# A minibinder against ribosomal protein L7/L12

## The site

How does a small helical protein engage a surface where a few nonpolar side chains lie among lysines and an arginine? It has to cover the nonpolar patches while accommodating the charges around them. That is the problem posed by this site on ribosomal protein L7/L12 from Pseudomonas mandelii.

Target sequence, possibly a single domain: MNLTPEQLSTLSPKELETLLLLEELEALSKAKENLPKSNIHLEEVGSNKVSVIKSLRMLTEMEMSLTDAKNLVDRAPTVVLTVPTEEAEKAKIELEAAGAKVSIKSV

Starting binder, 63 residues: SFLSPEAIKRAIESVEAVADLYKTDDYPRQDFLDLLKDDAASPEEFEFYKELFEEVIKEIDAQ

Here is the predicted structure of the unmutated complex.
């Protein structure tokens, strides 16, 4: 957002609030990109491959298709996710609850 | 009504993935249906997924 002070002075209070919110969201997005990352390693699928596939898709908020998740799980042992390090333990717990053996490694 | 060509292609790909799981694993049929439901964009798509899955399972079971 590259508005001059004069351009900013022409905005209504509501427009200024919206602009400031958008700038805050932009800054948060940049900060998220710079967070330390960890790789989630699927070491063993376990006895319930369907549950592991479902959990993996939920962790990606369904951005991973069913076909992609199934193919990825079939490649185990493999890296299945790269997430911010602060989120890595939750991902491991959810995959282990589905029956998988999982490890976390810093990127 | 009719599904789009893209929806039909997506259904075939998803059912094929589930069929591969069915061939190799002994899970309740509902588990496979749950995976397909999560993949369907509408109830109409899901009914098509179910019909296709049932036909594929029947073929696999006949082998």
């Amino acid at each position: 957002m590259n508005l001059t002070p004069e351009q900013l002075s022409t905005l209504s209070p509501k427009e200024l609030e919206t602009l400031l919110l958008l700038e805050e969201l932009e800054a948060l997005s940049k900060a998220k990109e710079n967070l330390p990352k960890s790789n989630i390693h699927l070491e063993e699928v376990g006895s319930n491959k369907v549950s592991v596939i479902k959990s993996l898709r939920m962790l990606t908020e369904m951005e991973m298709s069913l076909t992609d998740a199934k193919n990825l799980v079939d490649r185990a042992p493999t890296v299945v996710l790269t997430v911010p390090t602060e989120e890595a333990e939750k991902a491991k717990i959810e995959l282990e609850a589905a029956g998988a053996k999982v490890s976390i490694k810093s990127v | 009504s009719f599904l789009s060509p893209e929806a039909i292609k997506r259904a075939i790909e998803s059912v094929e993935a589930v069929a591969d799981l069915y061939k190799t694993d002994d899970y309740p049929r509902q588990d496979f249906l749950d995976l397909l439901k999560d993949d369907a964009a509408s109830p109409e798509e899901f009914e098509f997924y179910k019909e296709l899955f049932e036909e594929v399972i029947k073929e696999i079971d006949a082998q």

The target presents K49, V50, I53, K54, R57, L66, T67 and K70 on helices, and S47, N48 and M62 on loops. The binder faces them with two helices and the connecting loop. All structures and all shifts in binding described here are computed, and none has been checked by experiment. Each design makes one change to the incumbent, the best binder up to that point.

## The loop and helix 1

The first change is Y27Q, in the binder's loop, where the tyrosine hydrogen-bonds to the target backbone at S47 and K49 and rests against N48 and V50. Predicted binding is much stronger, and this design becomes the incumbent. Q27 touches only target N48, now with a hydrogen bond. Binder D25 gains contact with N48 and a hydrogen bond to the K49 backbone, while binder L21 reaches V50. Removing the bulky ring may let these neighbours settle closer.

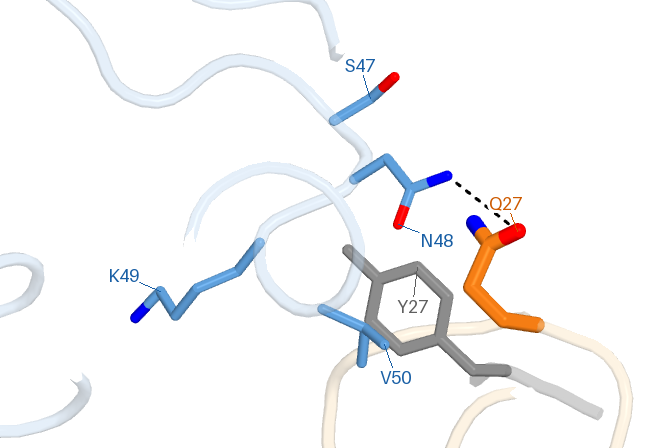
Y27Q beside target S47, N48, K49 and V50, with the old side chain in gray, the new one in orange and the target's residues in blue. Throughout, dashed lines are the polar contacts of just the one model drawn; the text counts only contacts that most of the models share.

L21N alters a helix 1 leucine that lies against target K49, V50, I53 and K70. The design is a far poorer predicted binder, and the model cannot place it reliably on the target. A short, polar amide is probably ill suited to covering I53 and the hydrocarbon stems of the lysines.

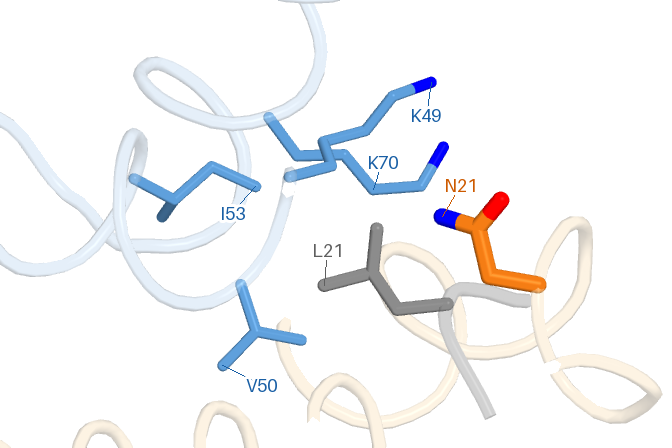
L21N laid onto the earlier design's pose, with target K49, V50, I53 and K70.

## Helix 2

Binder L35 nestles among target V50, K54 and L66. Its isomer, introduced by L35I, is predicted to be highly damaging, and no dependable binding arrangement emerges. Isoleucine is similarly hydrophobic but branches closer to the backbone, which suggests that shape matters here.

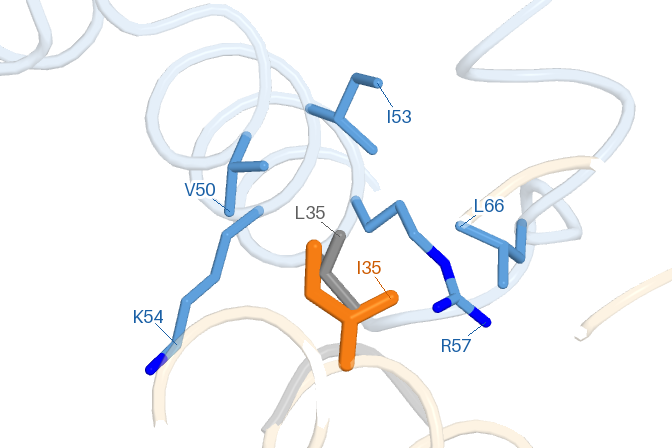
L35I with target V50, I53, K54, R57 and L66.

D34E lengthens an acidic side chain that only grazes target K54. This design is predicted to bind far more weakly, and its position on the target is uncertain. The charge is unchanged, and so marginal a contact does not explain the loss.

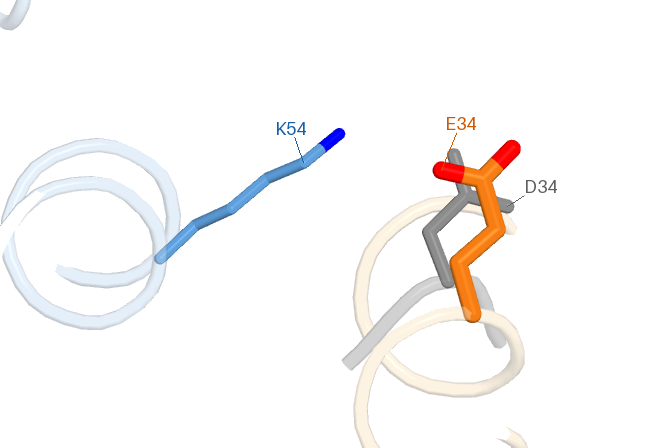
D34E next to target K54.

## The edge around N48 and V50

In the loop, D25I replaces an aspartate that contacts target N48, K49 and V50 and hydrogen-bonds to the backbone of the latter two. Predicted binding is weaker. I25 retains only a contact with K49, and target V50 trades its contact with binder L21 for one with Q27. The likely cost is the lost hydrogen bonding, which an isoleucine side chain cannot supply.

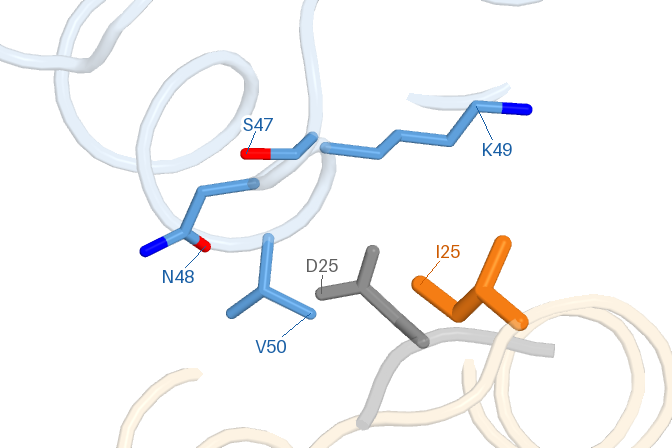
D25I with target S47, N48, K49 and V50.

D31L puts a nonpolar residue on helix 2, where the aspartate just brushes target V50. The result is a much poorer predicted binder. L31 skims target N48, V50 and S51 without fitting snugly against any, and binder D38 gains a salt bridge to K54. These contacts leave the size of the drop unexplained.

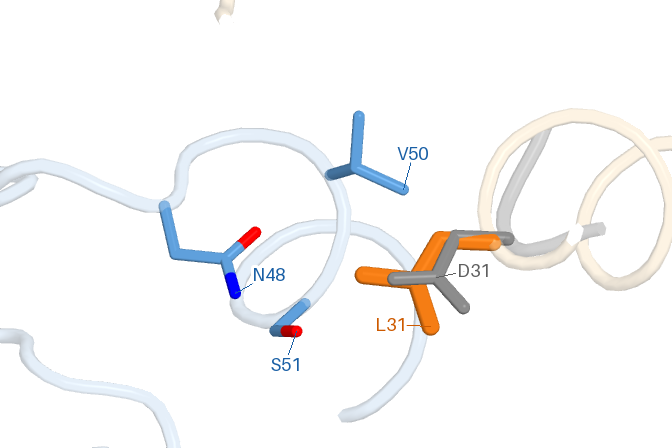
D31L near target N48, V50 and S51.

D25Q returns to the aspartate that touches target N48 and bonds to the K49 and V50 backbone. The design is predicted to bind far more tightly and becomes the incumbent, carrying Y27Q+D25Q. Q25 keeps the hydrogen bond to the K49 backbone and lies against K49 and V50, giving up the other interactions. The contacts alone do not account for the gain. A neutral amide may be easier to strip of water than a carboxylate, while preserving a polar link that isoleucine cannot make.

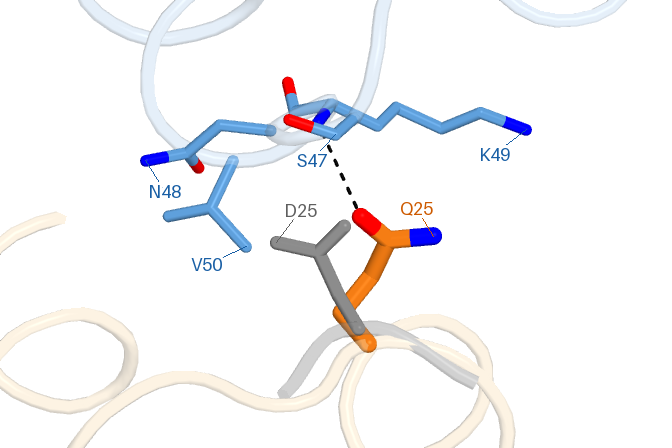
D25Q with target S47, N48, K49 and V50.

## Helix 1 against K70

Binder D20 rests on target K70 and forms a salt bridge with it. With D20Y, predicted binding is much weaker. The tyrosine still touches K70, but the ion pair is gone, and an aromatic ring appears to be a poor substitute for it.

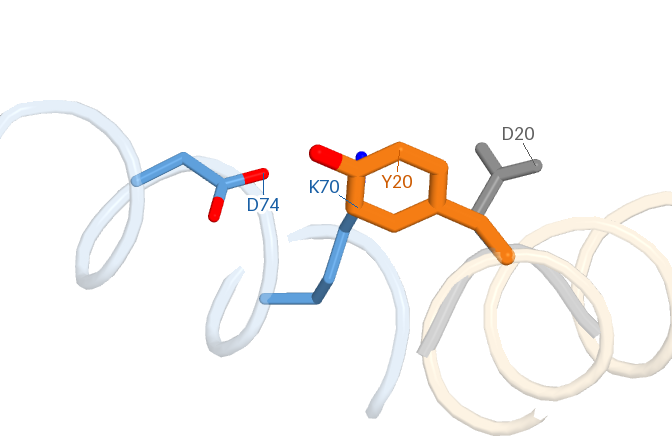
D20Y with target K70 and D74.

L21D places an acid at the leucine that, in this incumbent, covers target K49, I53 and K70. The change is predicted to be severely damaging. D21 forms salt bridges with both lysines, but loses I53 and sits near the like charge of target D74. Binder A17 picks up K70, and Q27 gains contact with V50 and a hydrogen bond to its backbone, while Q25 loses V50 and its bond to K49. As with asparagine, the loss of nonpolar cover is a plausible cause, and the new ion pairs do not make up for it.

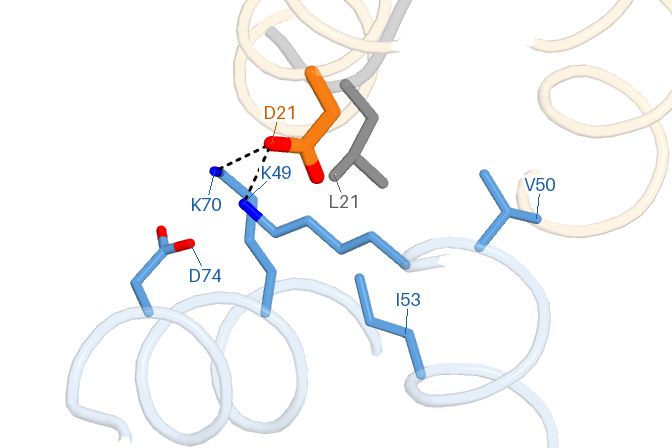
L21D with target K49, V50, I53, K70 and D74.

D20H substitutes histidine for the aspartate paired with target K70. This is a far poorer predicted binder. H20 stays in contact with the lysine but makes no salt bridge, again pointing to the importance of the negative charge.

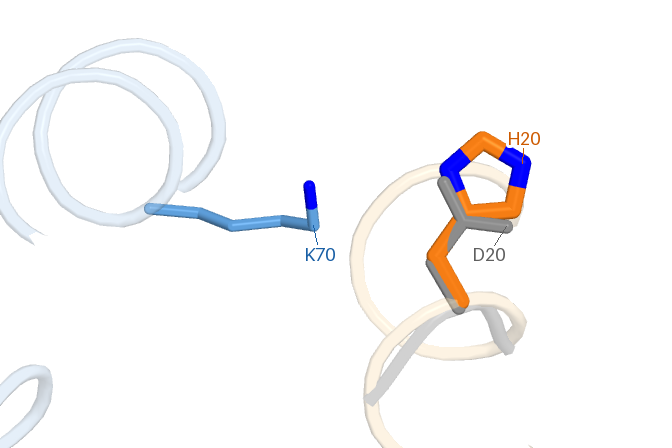
D20H beside target K70.

## The flanks at M62 and K70

On helix 2, D38N turns an aspartate lying against target M62 into its amide. The design is predicted to bind more weakly, although N38 keeps the M62 contact. The acid may contribute longer-range attraction to target K54 and R57, though it has no salt bridge to either in the incumbent.

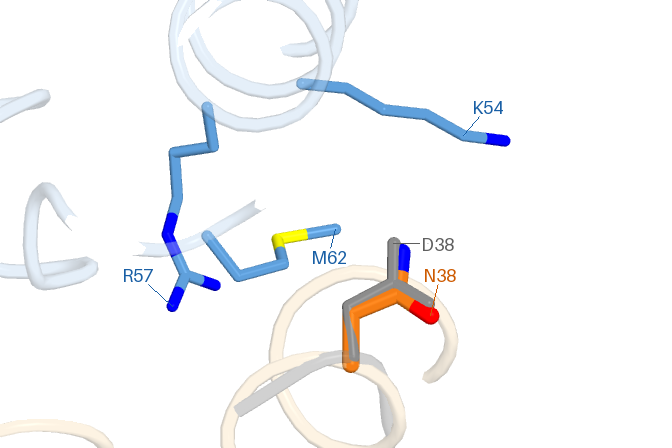
D38N with target K54, R57 and M62.

D20K reverses the charge of the residue that bridges to target K70. Predicted binding is far weaker. K20 still touches K70, but now brings one positive side chain up against another. All three replacements at this position keep the contact and lose the salt bridge, so the ion pair is probably what counts.

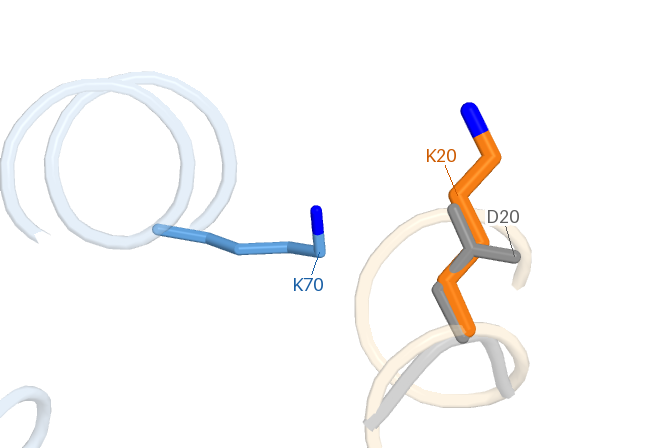
D20K beside target K70.

## Beside T67 and L66

E13N changes a helix 1 glutamate that makes only glancing contact with target T67. It is predicted to be tolerated, with binding about the same, and the incumbent stays. N13 touches T67 just as lightly, suggesting that this peripheral position has little need of its charge.

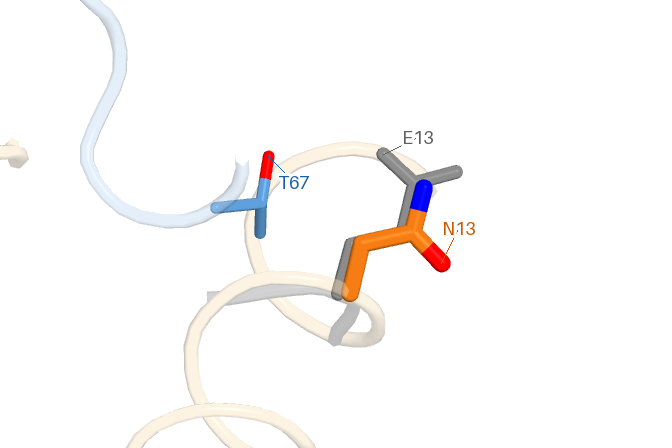
E13N near target T67.

On helix 2, L36Q replaces a leucine that hardly reaches target L66. The design is predicted to bind much more weakly. Q36 has no persistent contact with the target. Losing so faint a contact explains little, and the leucine may instead help hold the binder's own helices together.

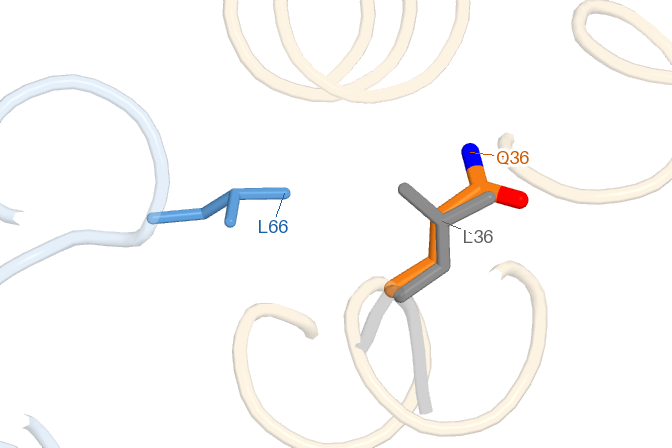
L36Q near target L66.

## The loop and helix 1 around N48 and K49

Q27K exchanges the glutamine that touches and hydrogen-bonds to target N48 for a lysine. The change is predicted to be damaging. K27 remains against N48 without the hydrogen bond, and its positive charge may also be unwelcome on this lysine-rich surface.

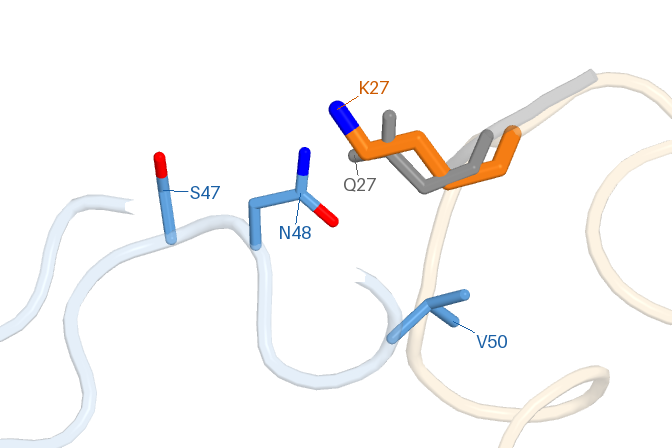
Q27K with target S47, N48 and V50.

L21Q offers a longer amide in place of the leucine on target K49, I53 and K70. It yields a much poorer predicted binder, with no trustworthy placement on the target. Asparagine, aspartate and glutamine all fare badly here, consistent with a need for a hydrophobic side chain.

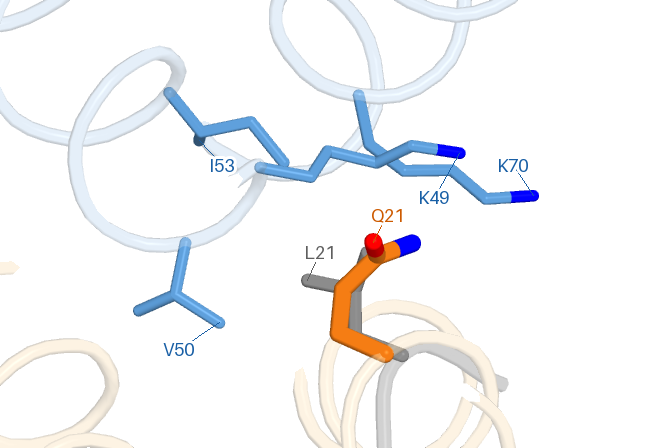
L21Q with target K49, V50, I53 and K70.

## What the target wants

The best design is Y27Q+D25Q, with a confidently modelled interface and far stronger predicted binding than the starting binder.

Final sequence: SFLSPEAIKRAIESVEAVADLYKTQDQPRQDFLDLLKDDAASPEEFEFYKELFEEVIKEIDAQ

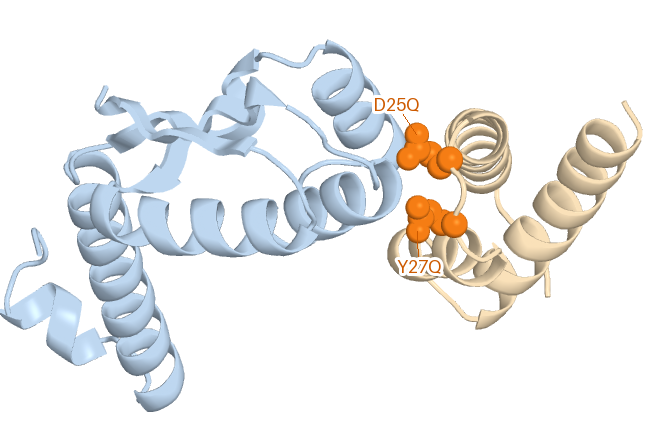
The whole final complex, with the target in pale blue, the binder in pale orange and the side chains that differ from the start as orange spheres.

The predictions favor a nonpolar centre, with binder L21 on target K49, I53 and K70, and binder L35 on V50, K54 and L66. At the rim they favor an acid at binder position 20 to pair with K70 and, less strongly, aspartate over asparagine at 38, beside M62. In the loop they favor neutral glutamines that hydrogen-bond to the target, Q25 to the K49 backbone and Q27 to N48.

Three other binder residues contribute modelled contacts but remain untested: V18 on target L66, F32 on V50, and D39, which touches L66 and forms a salt bridge with R57. Binder position 13 accepts either glutamate or asparagine.

The predictions argue against polar residues at binder position 21, even one that adds salt bridges, and against removing the acid at 20. They also disfavor isoleucine at 25 or 35, and tyrosine or lysine at 27. Binder D31, D34 and L36 are best retained, since the one change tried at each is predicted to weaken binding greatly despite how little they touch the target.